# Mutations in a nanobody directed at bacterial tRNA-specific adenosine deaminase

Target, bacterial tRNA-specific adenosine deaminase: MNDNYYMRLAMKQAKAAAKEGEVPIGAVIVKNGKVIARAHNRRNASKNAVGHAEVLAIQRACKKTGDWRLSGCTLYVTLEPCVMCLGACYNARLPRVVFGAYDLSGEGCVQLAEQIGTTLNHHLELCGGVEEEACSDMLTEFFKQKRQK

Starting nanobody binder, numbered sequentially along the chain: QVQLQESGGGLVQAGGSLRLSCAASGRIDDNYVMGWFRQAPGKEREFVATINLRTDVPYYTDSVKGRFTISRDNAKNTVYLQMNSLKPDDTAVYYCAAVDPEIRYGRTARAFDYWGQGTQVTVSS

Predicted complex (target, then binder):
Amino acid sequence: MNDNYYMRLAMKQAKAAAKEGEVPIGAVIVKNGKVIARAHNRRNASKNAVGHAEVLAIQRACKKTGDWRLSGCTLYVTLEPCVMCLGACYNARLPRVVFGAYDLSGEGCVQLAEQIGTTLNHHLELCGGVEEEACSDMLTEFFKQKRQK
Amino acid sequence: QVQLQESGGGLVQAGGSLRLSCAASGRIDDNYVMGWFRQAPGKEREFVATINLRTDVPYYTDSVKGRFTISRDNAKNTVYLQMNSLKPDDTAVYYCAAVDPEIRYGRTARAFDYWGQGTQVTVSS
């Protein structure tokens, strides 16, 4: 298993989001070395406040496996998950979440996950920084093109 | 638009401490992210620590966790890097950096728009 490989697959989903005019965030869910779900950010296109890559990927993985629990799965997402998506990961019983770029805005989940610690019964391993430069470059380029300085 | 001024660098023995300061002026407000990068001779500028001025959420590179603390002045526009248990490998020019809040992703130098002139930190023996 290679986290860099699966993050690059999530990045392909992020590029698809950019082609649709969405912020380039993509996700994949992997079980037993096989990608069982792919998704990208679709909040504007679907008029859906919760149309985040992570939530869509979780929904698709649950449908694929026929189970609300994603035991033995790893979620790969190109940007640090927000609070909503962290909650979705806990609800889906994901044992492992891997992300690319850190969200410096303070809206990301790393500080909250540390505060949760052992408070909840489910253990979630949260790992960041995988392919971070590439994930960050994709976001930076997208927003620089939109800003025009 | 934003000007950054570092201070507090110097020479220190291994195991010692230093505190770096970065004063920001110009068009900067609580929405900015500020932080520190460092550059050793012959190496690329690397992320050390950042802090979001609105939320106080910090991030650290792994090699400094538990040894360095980033903080800010409640009067705003000044950030500090408290560096404890310094090692010779921490020797570098330390740069203060800042970025507009609408570009707040990633801990890479390319993500930051404004830079100070740098302050030398040298950790001997």

All structures and binding effects described here were predicted by computation, and none was measured.

1. V57L+T108N was predicted to leave binding essentially unchanged, so the starting design remained the parent. In the binder's CDR2, Leu57 lay against target Gly106 and Gln111, as valine had. In CDR3, Asn108 kept threonine's contact with target Glu133 and added a hydrogen bond to Ser136, while binder Tyr59 lost touch with target Val110. The extra hydrogen bond brought the pair no net advantage.

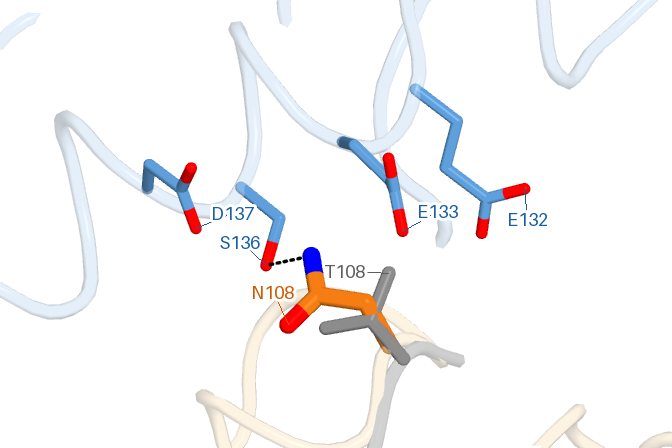
T108N beside target Glu132, Glu133, Ser136 and Asp137, with the old side chain gray, the new one orange and target residues blue. Here and below, any dashes link polar atoms that lie close in one sampled model; only those that persist from model to model count as bonds in the text.

2. I103N+G106S, both in CDR3, was computed to be favorable and became the parent. Binder Ile103 had rested against target Arg147, whereas Asn103 only grazed Thr140. Binder Ser106 gave up glycine's backbone hydrogen bond with target Tyr102 for light contacts with Tyr102, Leu104, Ser136 and Thr140. Binder Arg107 gained contact with target Leu104 as binder Phe112 loosened from it. These contacts did not explain the gain, and neither mutation could be credited alone.

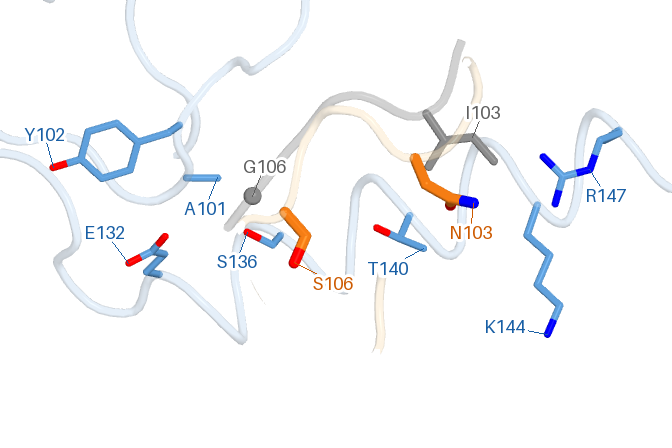
I103N+G106S near target Tyr102, Ser136, Thr140 and Arg147.

3. T108R was predicted to improve binding and was carried forward. Binder Thr108 had only brushed target Glu133, but arginine formed a salt bridge with it. A long, positively charged side chain probably suited this acidic stretch of helix.

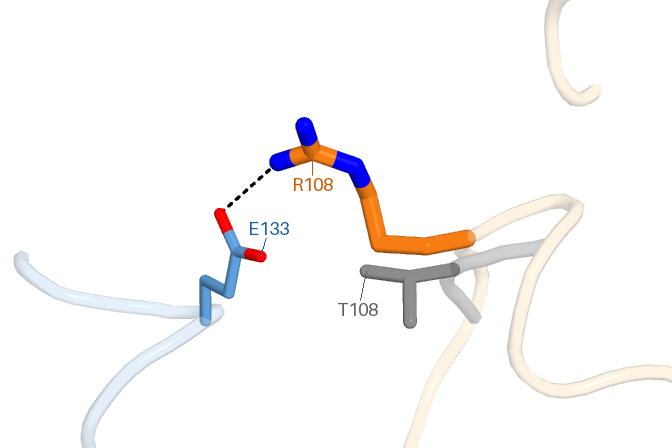
T108R beside target Glu133.

4. Y105R+R107K, in CDR3, was computed to be strongly unfavorable and was discarded. In the parent, binder Tyr105 nestled among target Leu79, Asp103, Leu139 and Phe143, while binder Arg107 lay along target Tyr102 and Leu104 and paired with Glu132. The variant could not be placed reliably on the target. A charge in the tyrosine's largely hydrophobic site was a plausible cause, though the lysine may have contributed.

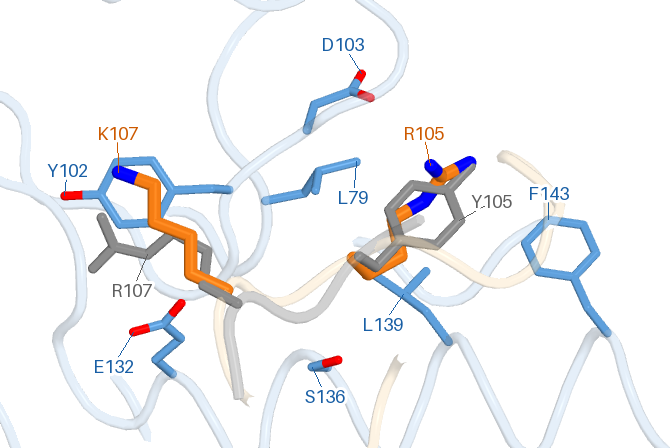
Y105R+R107K with target Leu79, Tyr102, Glu132, Leu139 and Phe143.

5. Y59I was predicted to impair binding severely, and the parent was kept. Binder Tyr59, in CDR2, had hydrogen-bonded to target Glu80 and the backbone of Asp103, fitting against both as well as Tyr102, Leu104 and Val110. Isoleucine retained only the Leu104 contact. Shorter and without a hydroxyl, it apparently could neither fill the site nor satisfy its polar groups.

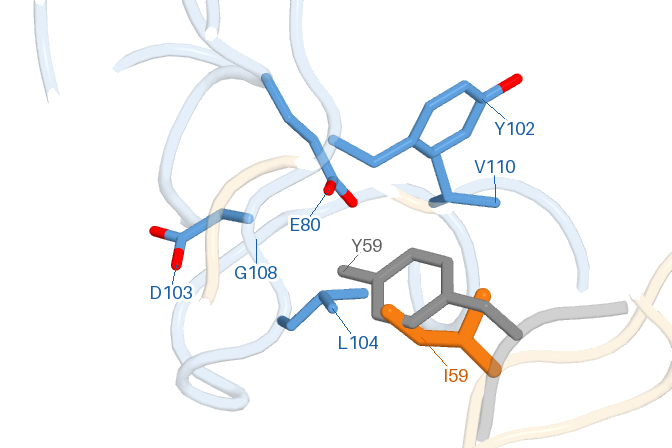
Y59I among target Glu80, Tyr102, Asp103, Leu104 and Val110.

6. For N52E, the computed effect was highly unfavorable, and the mutation was dropped. Binder Asn52, in CDR2, had hydrogen-bonded to the backbone of target Leu104 and Ser105. Glutamate still touched both residues but lost the bonds, and binder Tyr59 drew away from target Val110. An asparagine amide can donate hydrogen bonds to backbone carbonyls and a carboxylate cannot, which may account for the loss.

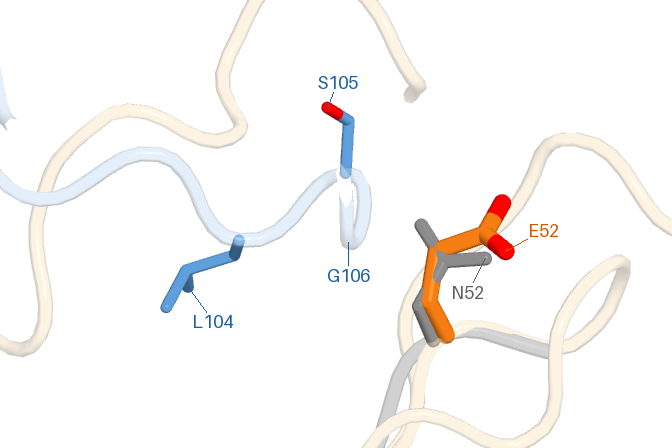
N52E against target Leu104, Ser105 and Gly106.

7. F112I was predicted to impair binding and was not retained. Binder Phe112, in CDR3, had made only marginal contact with target Leu104, and isoleucine made no persistent contact with the target. So small a change hardly explained the result; the aromatic ring may also have supported the binder's own loop.

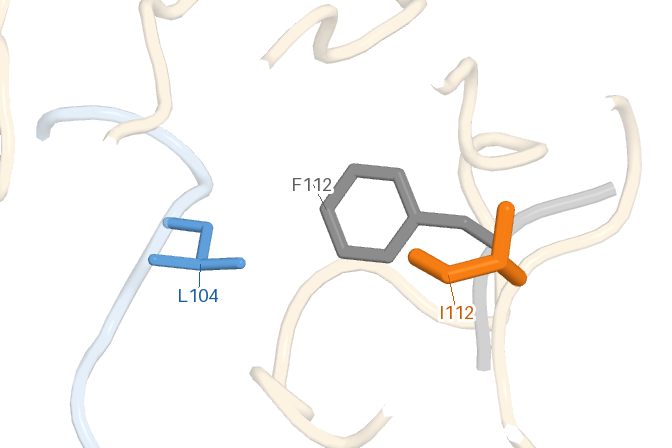
F112I near target Leu104.

8. N103R+Y105R was computed to be very unfavorable, leaving the parent in place. Binder Asn103 had scarcely reached target Thr140, whereas binder Tyr105 had occupied the hydrophobic site. No dependable binding arrangement emerged for the variant. The recurrence of Y105R from step 4 cast suspicion on that mutation, although it was not tested alone.

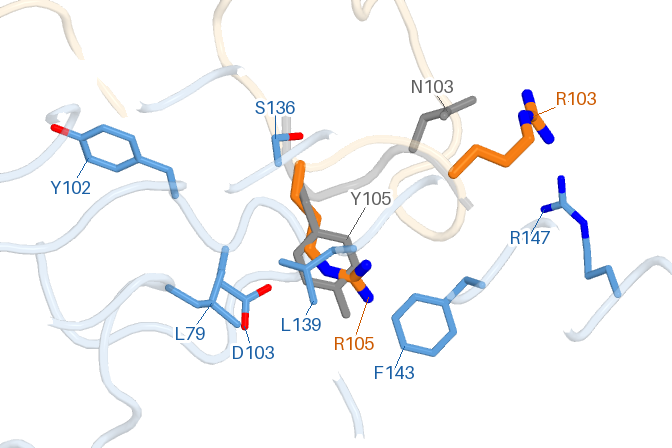
N103R+Y105R with target Leu79, Leu139, Phe143 and Arg147.

9. Y59R+N103D was predicted to impair binding greatly and was set aside. Binder Arg59 formed a salt bridge with target Glu80, keeping the Asp103 backbone bond and the Leu104 contact but losing Tyr102 and Val110. Binder Asp103 exchanged asparagine's faint contact with target Thr140 for a salt bridge with Arg147. The new ion pairs may have been a poor substitute for the fit of the aromatic ring, but the effects of the two mutations were not separated.

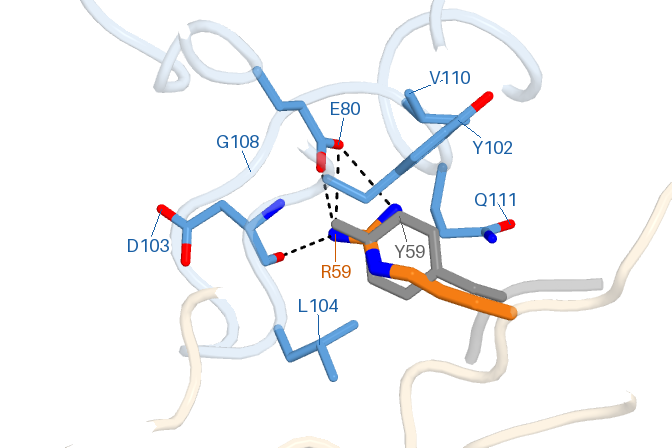
Y59R among target Glu80, Tyr102, Asp103, Leu104 and Val110.

10. V33T+R108D was computed to be roughly neutral, and the parent stayed. In CDR1, binder Thr33 replaced valine's nonpolar contact with target Leu104 by a hydrogen bond to its backbone. Binder Asp108 lost arginine's salt bridge with target Glu133 and found no lasting partner. CDR2 also adjusted: Asn52 lost its bonds to the target backbone, while Thr55 bonded to the backbone of target Ser105 and Arg54 paired with target Glu107. Gains and losses may have canceled.

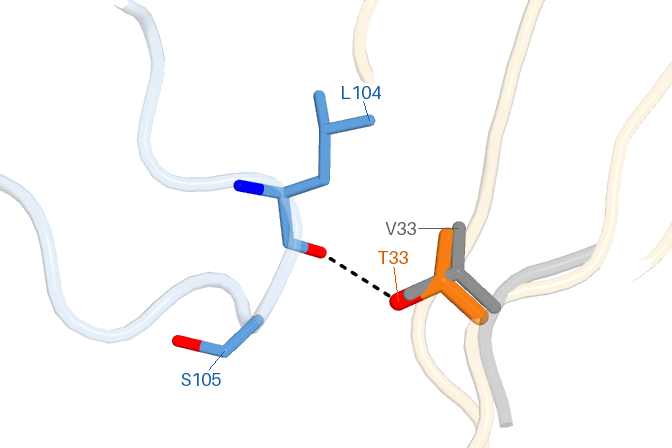
V33T beside target Leu104 and Ser105.

11. Y105L was predicted to impair binding sharply and was rejected. Leucine preserved the contacts with target Leu139 and Phe143, but lost those with Leu79 and Asp103, along with the hydrogen bond from the binder's backbone to target Ser136. Hydrophobicity alone therefore seemed insufficient, and the site appeared to need the reach and flat ring of tyrosine.

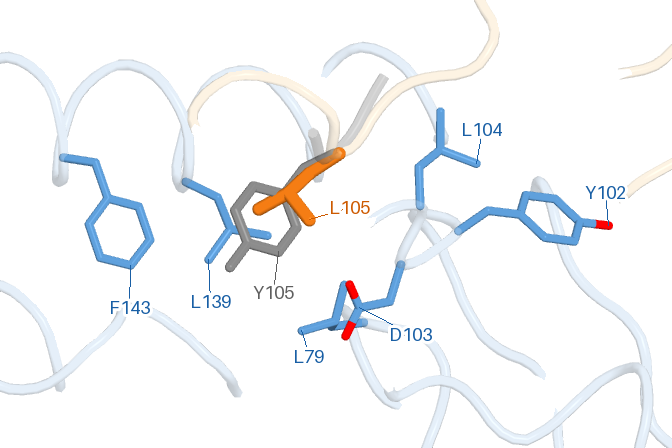
Y105L among target Leu79, Asp103, Leu139 and Phe143.

12. E102G, in CDR3, made little difference to predicted binding and was not adopted. Binder Glu102 had formed a salt bridge with target Arg147, whereas glycine merely skimmed Phe143 and Arg147. The ion pair seemed dispensable, as is common where water competes for exposed charges.

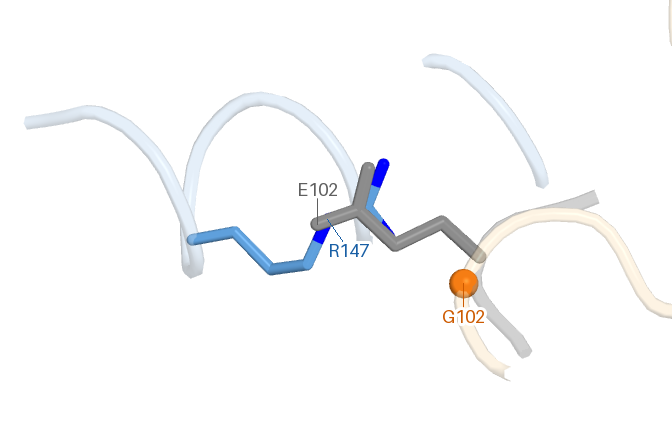
E102G near target Arg147.

13. R108N+R110Y was computed to be strongly unfavorable, so both CDR3 arginines were kept. Binder Arg108 had paired with target Glu133, and binder Arg110 with Glu133 and Asp137. The variant's position on the target was too uncertain to assign contacts. Because Arg108 had been replaced without net cost in step 10, the likelier cause was the change at 110, or the removal of both positive charges together.

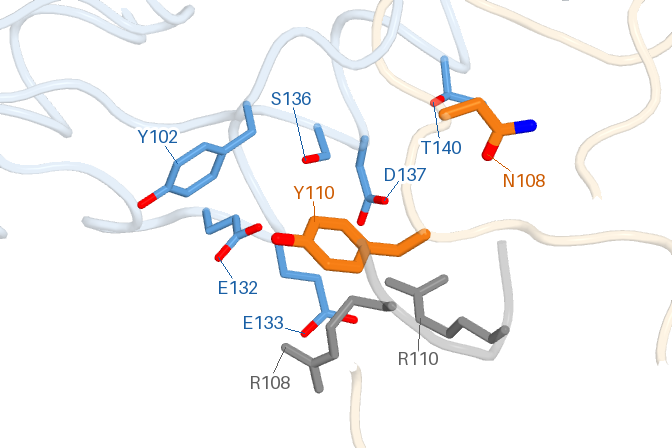
R108N+R110Y, laid onto the parent's pose, near target Glu132, Glu133, Ser136 and Asp137.

14. Y59E was predicted to impair binding, and tyrosine was retained. Glutamate kept the contact with target Val110 but lost tyrosine's hydrogen bonds and its other packing, and brought a negative charge close to target Glu80. Lost fit and repulsion probably both mattered. The contacts did not reveal why the penalty was milder than with isoleucine.

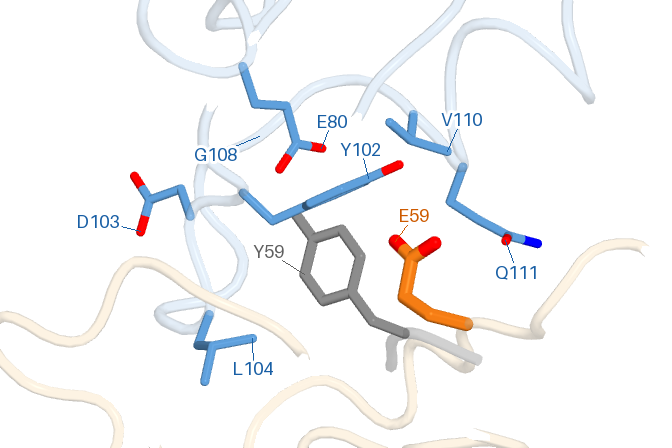
Y59E among target Glu80, Tyr102, Asp103, Leu104 and Val110.

15. P101A, in CDR3, was computed to be favorable and became the parent. Binder Pro101 had made no sustained contact with the target. With alanine there, the backbone at binder positions 101, 103 and 104 hydrogen-bonded to target Ser105. Binder Thr55 also met target Gly106, while binder Arg110 lost its salt bridge with Glu133. Removing proline frees a backbone NH and relaxes a constraint, which probably let CDR3 settle against the target loop.

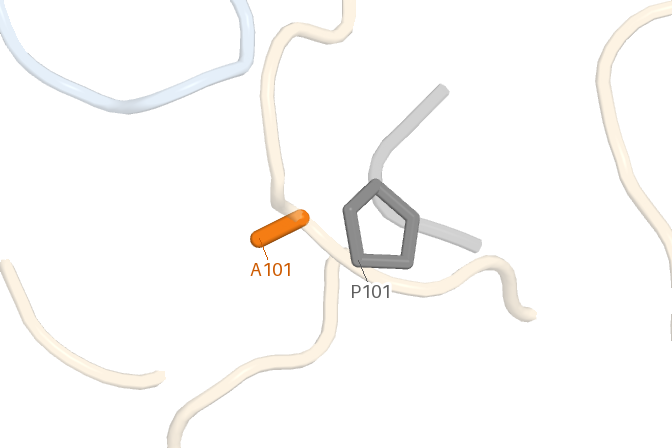
P101A in the binder, with no target residue near enough to be drawn.

The best design overall carried P101A+I103N+G106S+T108R. It was predicted to bind far better than the starting nanobody, with a confidently modelled interface.

Final sequence: QVQLQESGGGLVQAGGSLRLSCAASGRIDDNYVMGWFRQAPGKEREFVATINLRTDVPYYTDSVKGRFTISRDNAKNTVYLQMNSLKPDDTAVYYCAAVDAENRYSRRARAFDYWGQGTQVTVSS

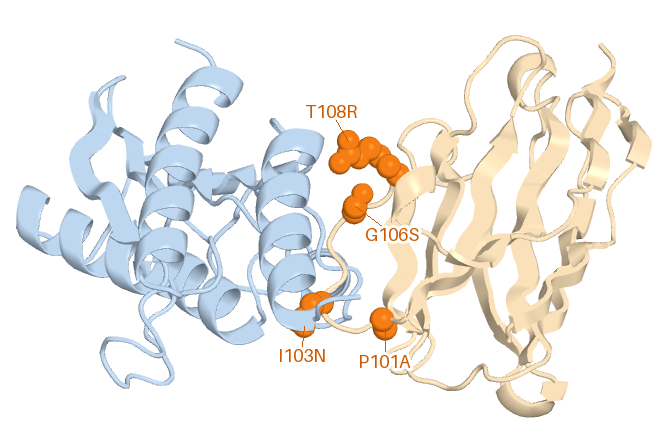
The whole final complex, with the target pale blue, the binder pale orange and side chains that differ from the start as orange spheres.

The predictions favored a binder anchored by two tyrosines: Tyr59, bonding to target Glu80 and the Asp103 backbone, and Tyr105, filling the site formed by target Leu79, Leu139 and Phe143. Every variant with an aliphatic or charged replacement at either position fared worse, even when it gained salt bridges.

Around target Leu104 and Ser105, the predictions favored a neutral amide at binder position 52, an aromatic ring at 112, and alanine rather than proline at 101, which allowed backbone hydrogen bonding. Asn103 and Ser106 were supported only as a pair.

Opposite the target's acidic helix, they favored arginines. In the final model, binder Arg107 paired with target Glu132, and binder Arg108 with Glu133 and Asp137. Binder positions 33, 57 and 102 appeared more tolerant. The changes to avoid were loss of either tyrosine, glutamate at 52, isoleucine at 112, and removal of the positive charges at 108 and 110 together.